# Editing a nanobody against a hydrogenase maturation protease

The starting design was a 126-residue nanobody (VHH) set against the loops and helices of a hydrogenase maturation protease from an Acidobacteriota bacterium. All structures and binding outcomes here were predicted from modeled complexes, not measured. Numbering is sequential along each chain, without antibody conventions.

Target: MNKSGLTQHDGKALLIGIGNEWRGDDGVGILAARMIREAMIESLTVIEQSGDGAQLMEAWQGAGKVIIIDAMQSGAAPGAFRLMNAGQSPLPANILKGSSHTFGLVEAIELSRALGTLPRELFVYGIEGKQFEIGSALSAEAVKAAETLVAEFQKNV

Starting design: QVQLVESGGGLVQAGGSLRLSCAVSGRTSSLFSLGWFRQAPGKEREFVAGIRASSTTPYVADSAKGRFTISRDNAKNSVYLQMDSLKPEDTALYYCAANVILPRISGSSGRTDIYWGQGTQVTVSS

Predicted structure:
């Protein structure tokens, strides 16, 4: 397999913020990605995506390590976050906002696994949202969760 | 202080095309994610297409894939929606929107601000 698709990754981990920035806390993955990009962490390549499965598969083609940040709606307290290792086991089907697409994050992961093209390491950070109405602001809880996550990335690089 | 002005709507027969334009004034559009939304009578406003501030890669709602194309002209502070193969279901008031998500800037910019235009009507007859 040609490794030329890795040129946009430069051997770094690929971080993908997923979300709909127009629907309140569904924009938290986008906010976190922007915060991480501004932190100038050299070990990461940072992109933003809607959660469309075809675009995700194209983006992570050939990547060795992928980190996803996405909103959750699981019934947990707003601002709670959870690390999931999708490289080792399937994600829960019904808690990530990226799964609201007809073909979204969960479907893209499982198709990539079946095709043998899933990145060797794929981690998902879910951040529990409070509000998802179109035009609503990010909640204070979501913003604080994103800040906490960014601080953790800064410590671990 | 940010103003959005839509134009290009109108009446068109099914299968036809329209091009919507949105002019952004008051601030530099390079700091905004820009998008198109639509609202039909009795329905909630829905996303149609967008371009993120950090990227030139457009994204389009499933209902519009293959038919609608969004583009941005930063020199003119404008965003465009090319609508092809129009269907009666596309009849709606179309809004331009700008979203400013500014991380780490406290006070005036540590928040999401979404600005909306007044809309332009698109009517598709069968």
């Amino acid at each position: 397999m040609n490794k030329s698709g890795l040129t946009q990754h430069d051997g770094k981990a690929l971080l993908i913020g997923i979300g709909n920035e127009w629907r309140g806390d569904d924009g938290v993955g986008i906010l976190a990605a922007r915060m991480i990009r501004e932190a100038m962490i050299e070990s990461l390549t940072v992109i933003e995506q809607s959660g469309d499965g075809a675009q995700l598969m194209e983006a992570w083609q050939g990547a060795g390590k992928v980190i996803i940040i996405d909103a959750m709606q699981s019934g947990a307290a707003p601002g709670a976050f959870r690390l999931m290792n999708a490289g080792q086991s399937p994600l829960p089907a019904n808690i990530l906002k990226g799964s609201s697409h007809t073909f979204g994050l969960v479907e893209a992961i499982e198709l990539s696994r079946a095709l043998g093209t899933l990145p060797r390491e794929l981690f998902v950070y879910g951040i529990e949202g409070k509000q998802f109405e179109i035009g609503s602001a990010l909640s204070a809880e979501a913003v604080k969760a994103a800040e906490t996550l960014v601080a953790e990335f800064q410590k671990n690089v | 202080q940010v103003q959005l002005v839509e134009s290009g709507g109108g009446l068109v027969q099914a299968g036809g095309s329209l091009r919507l334009s949105c002019a952004v004034s008051g601030r530099t559009s390079s700091l905004f994610s820009l998008g198109w939304f639509r609202q039909a009578p009795g329905k909630e406003r829905e996303f149609v297409a967008g371009i993120r501030a950090s990227s030139t890669t457009p994204y389009v709602a499933d209902s519009a894939k293959g038919r609608f194309t969004i583009s941005r002209d930063n020199a003119k502070n404008s965003v465009y929606l090319q609508m092809d193969s129009l269907k009666p279901e596309d009849t709606a008031l179309y809004y331009c929107a700008a979203n400013v998500i500014l991380p780490r800037i406290s006070g005036s910019s540590g928040r999401t601000d979404i600005y909306w235009g007044q809309g332009t009507q698109v009517t598709v007859s069968s």

The binder's F37, F47, A97 and N99 packed around target W22, and its Y59 hydrogen-bonded to that residue. Binder S33 hydrogen-bonded to target E21 and R34, while I101 and P103 in CDR3 lay along the helix carrying R34.

## Trial 1: R to S at position 52

With this CDR2 change, predicted binding was far stronger than the starting design's. Neither side chain did more than graze the target, but the pose shifted. Binder F32 settled against target E21, I30 and L31, while binder S33 and Y59 lost hydrogen bonds. The gain may have come from seating that aromatic ring rather than from serine itself. The change was kept.

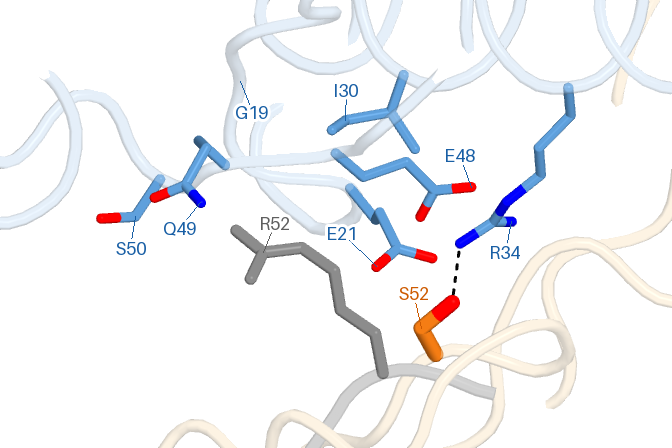
R to S at position 52 near target E21, R34 and E48, with the old side chain gray, the new one orange and target residues blue. These views use one predicted model apiece and draw its polar contacts as dashes; a bond that most other predictions lack is treated as absent in the text.

## Trial 2: N to H at position 99, T to S at position 112

After these CDR3 changes, the binder was predicted to bind more tightly. Histidine kept asparagine's packing on target W22 and its hydrogen bond to the target E21 backbone. Serine kept threonine's contacts with target L138. Elsewhere, binder S33 regained its bond to target E21 and binder W116 met target G135, though some packing on E21 was lost. Histidine's ring may suit the neighboring tryptophan, but neither change was tested alone. Both were kept.

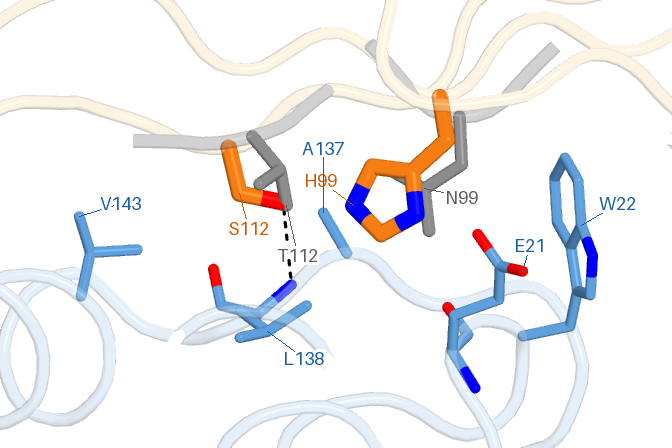
N to H at position 99 and T to S at position 112, with target E21, W22 and L138.

## Trial 3: L to I at position 31, S to R at position 52

With this pair, the binder was predicted to hold the target more firmly. Binder position 31, in CDR1, made no steady contact before or after. The restored arginine, however, now formed a salt bridge with target E21 and packed on target I30, and binder F32 and S33 regained packing on E21. Arginine's value plausibly depended on the pose, although isoleucine may have contributed. Both changes were carried forward.

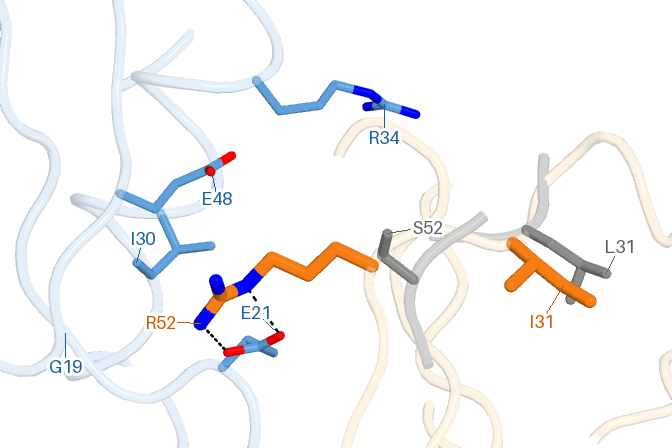
L to I at position 31 and S to R at position 52, with target E21, I30 and R34.

## Trial 4: G to V at position 110

This variant was expected to bind about as well as the best design so far. The CDR3 residue hydrogen-bonded to target E147 through its backbone, which valine could do too. Binder R104 and S109 gained polar contacts with that glutamate without evident benefit. Glycine stayed.

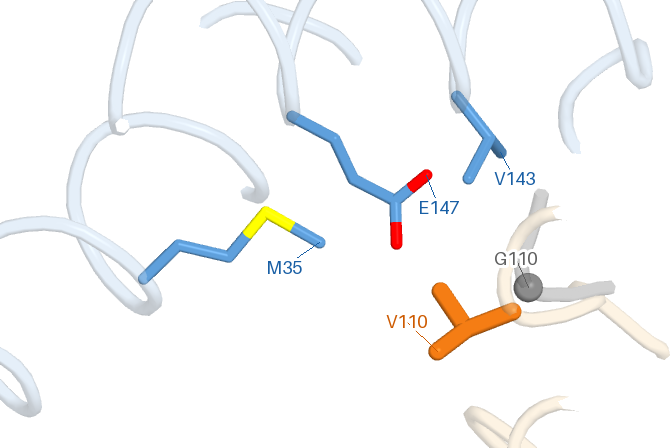
G to V at position 110, with target V143 and E147.

## Trial 5: F to G at position 32, S to R at position 112

Predicted affinity fell sharply. In CDR1, glycine replaced the ring's packing on target E21, I30, L31 and R34 with a backbone hydrogen bond to R34. In CDR3, arginine lost serine's hold on target L138. The pose shifted, bringing binder R52 near the like charge of target R34. Either change could have been responsible, and both were dropped.

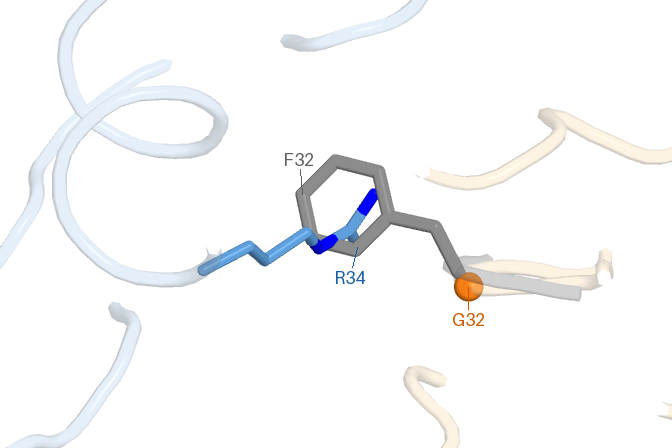
F to G at position 32 near target R34, with the old binder laid onto the new pose.

## Trial 6: G to S at position 35

For this CDR1 variant, expected binding was far weaker. Glycine had lightly touched target W22, whereas serine made no steady contact. Binder A97 lost its packing on W22, and binder S33 its bond to target E21. Even a small side chain may have disturbed the fit around the tryptophan. Glycine was retained.

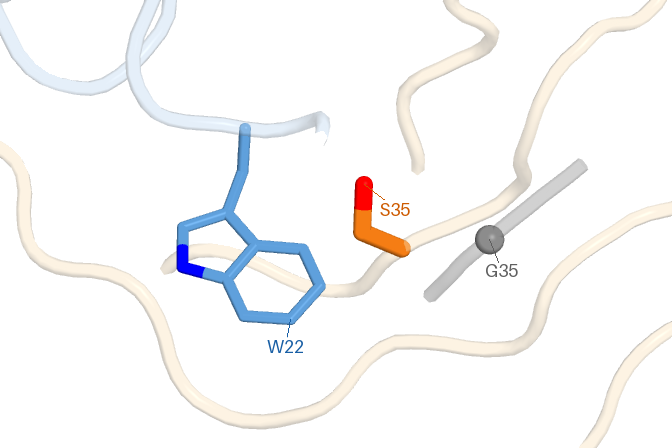
G to S at position 35, beside target W22.

## Trial 7: F to S at position 32

After this change, the binder was predicted to bind much more loosely. Serine hydrogen-bonded to target R34 but gave up the packing on target E21, I30 and L31, and binder H99 lost its bond to the E21 backbone. New polar bonds apparently could not replace a ring covering nonpolar surface. The change was discarded.

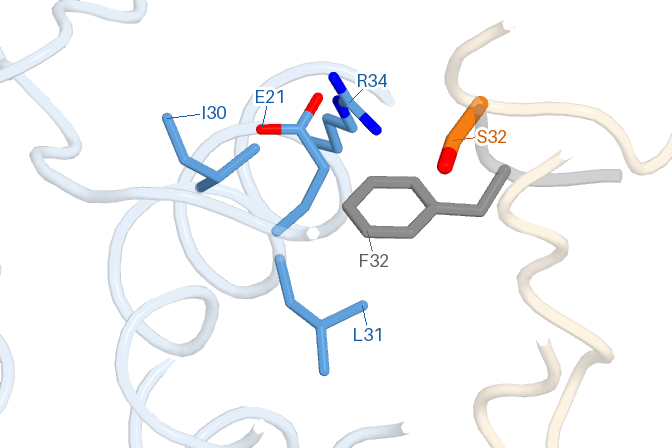
F to S at position 32, with target E21, I30, L31 and R34.

## Trial 8: G to K at position 35, G to N at position 110

With these changes, the modeled binder held the target far less firmly. Lysine reached target W22 and the G135 backbone, and asparagine added contacts with target E147. Yet binder F37 lost W22, and binder S33 lost target E21. Lysine was the likelier cause, since position 35 had fared badly with serine while position 110 had accepted valine. Neither was kept.

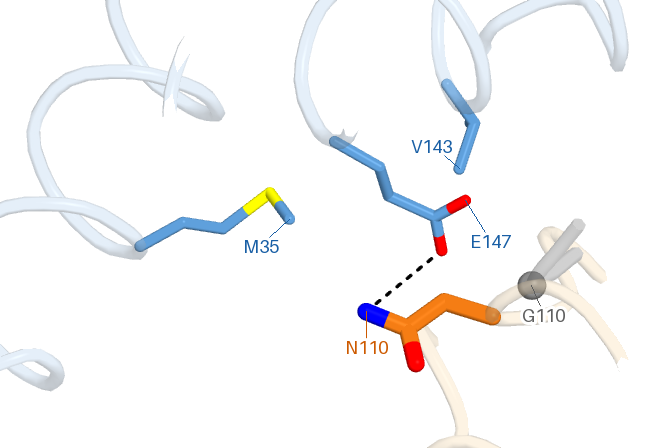
G to N at position 110, with target V143 and E147.

## Trial 9: F to S at position 32, S to R at position 109

This variant was expected to bind far less avidly than the best design so far. In CDR3, arginine preserved serine's packing on target K144 and added a salt bridge to target E147. That did not offset the missing ring on target I30 and L31, a loss already costly by itself. Both changes were dropped.

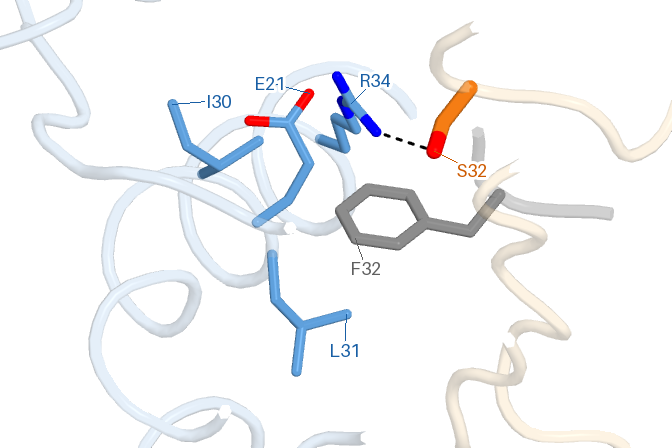
F to S at position 32, with target E21, I30, L31 and R34.

## Trial 10: S to H at position 109

Predicted affinity was maintained. Histidine still packed on target K144 and also reached target A140, suggesting that this site had spare room but little reward for filling it. Serine stayed.

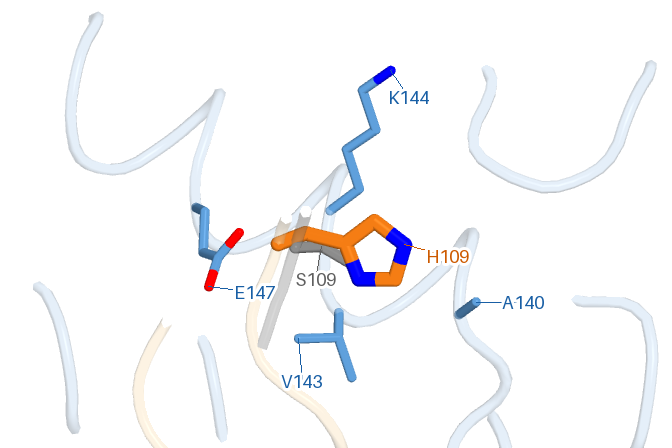
S to H at position 109, with target A140 and K144.

## Trial 11: F to Y at position 32, A to I at position 98

For this pair, expected binding was weaker. Tyrosine kept phenylalanine's packing partners and added a hydrogen bond to the target L31 backbone. In CDR3, isoleucine only brushed target W22, as alanine had. The contacts did not explain the decline, and neither change was isolated or kept.

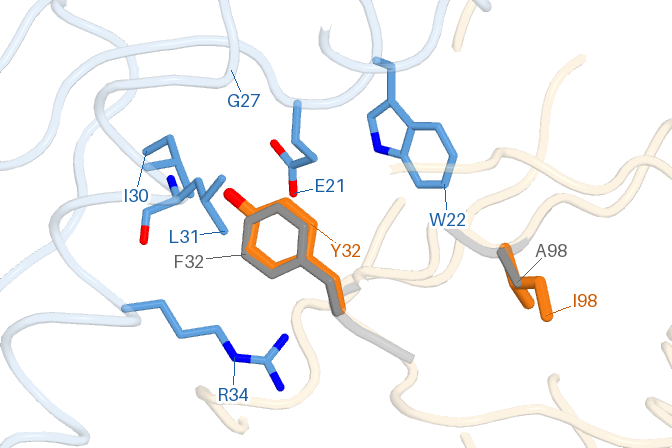
F to Y at position 32 and A to I at position 98, with target W22, I30 and L31.

## Trial 12: D to N at position 113, I to L at position 114

After these CDR3 changes, the binder was predicted to bind as before. Position 113 only skimmed target A137, charged or not. Leucine preserved isoleucine's nonpolar packing on target W22, S136 and A137, and picked up target G135 as binder W116 lost it. The pair was not adopted.

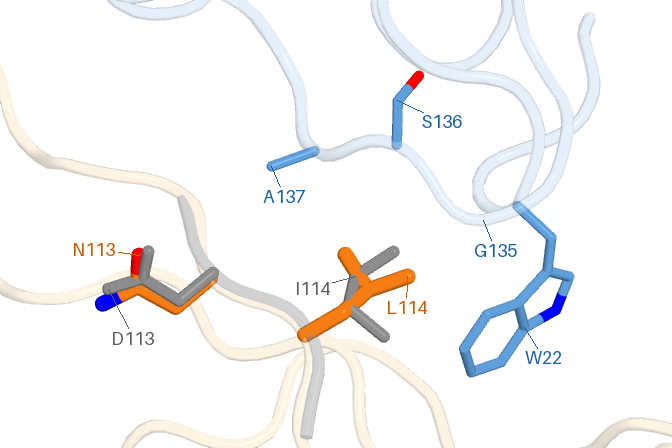
D to N at position 113 and I to L at position 114, with target W22 and G135 to A137.

## Trial 13: Y to I at position 59, I to S at position 114

With both changes, the predicted hold was far less firm. In CDR2, isoleucine could not make tyrosine's hydrogen bonds to target E21 and W22. The small, polar serine lost the packing on target W22, S136 and A137. Both stripped contacts from the tryptophan, and their effects could not be separated. Neither was kept.

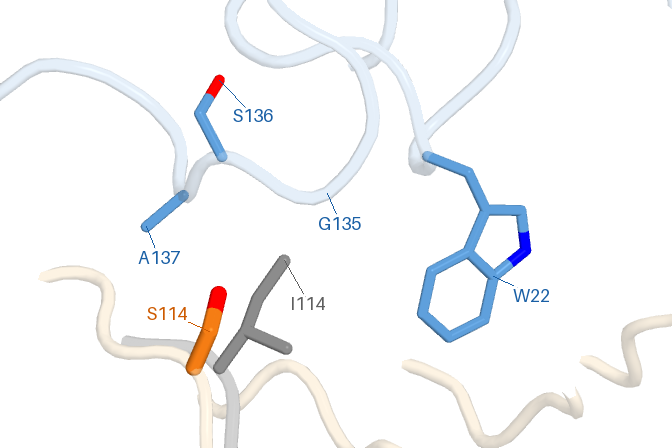
I to S at position 114, with target W22 and G135 to A137.

## Trial 14: S to D at position 54, S to V at position 55

This CDR2 variant was expected to bind about as well as the best design so far. Aspartate replaced a hydrogen bond to target R37 with salt bridges to target R34 and R37, while position 55 remained marginal. The cost of shedding water may have canceled the charge pairing. Both serines stayed.

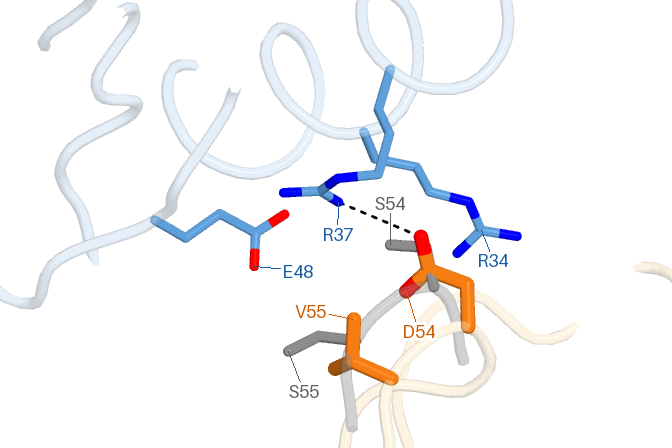
S to D at position 54 and S to V at position 55, with target R34, R37 and E48.

## Trial 15: F to S at position 32, I to V at position 101

Predicted affinity decreased steeply. Valine in CDR3 still packed on target L31, but serine contacted only target R34, and binder H99 again lost its bond to the target E21 backbone. Losing the ring was probably explanation enough. Both changes were discarded.

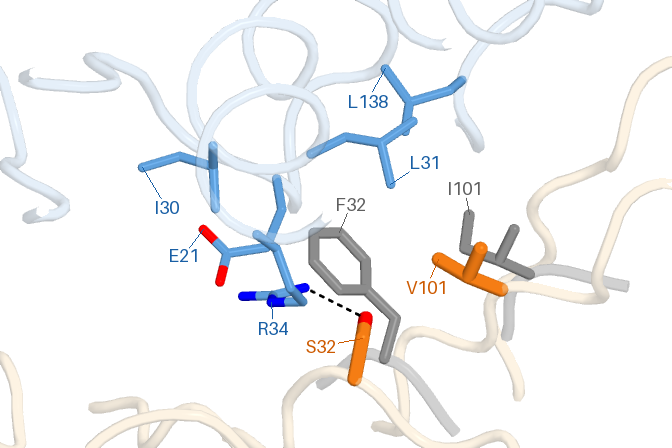
F to S at position 32 and I to V at position 101, with target E21, I30, L31 and R34.

## What the predictions favor

The best design overall came from trial 3. It differed from the start by L to I at position 31, N to H at position 99 and T to S at position 112. Its interface was modeled with confidence, and its predicted binding was far stronger than the starting design's.

Final design: QVQLVESGGGLVQAGGSLRLSCAVSGRTSSIFSLGWFRQAPGKEREFVAGIRASSTTPYVADSAKGRFTISRDNAKNSVYLQMDSLKPEDTALYYCAAHVILPRISGSSGRSDIYWGQGTQVTVSS

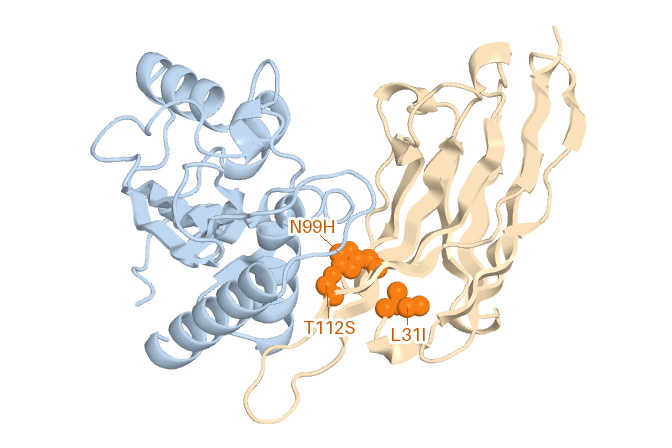
The final complex, with the target pale blue, the binder pale orange and side chains that differ from the start as orange spheres.

The predictions favor a binder that covers target I30 and L31 with phenylalanine at position 32. They also favor enclosing target W22 with the rings of binder F37, F47 and H99, a small A97 and an aliphatic residue at 114, with glycine at 35 apparently preserving the fit. Target E21 suits hydrogen-bond donors at binder positions 33, 59 and 99 and, in this pose, arginine at 52. A small hydroxyl residue at binder position 112 suits the backbone of target L138.

Extra polar contacts with target R34, R37 or E147 brought no predicted gain. The changes to avoid are shrinking binder F32, adding a side chain at 35, and giving up the contacts of Y59 and I114 together.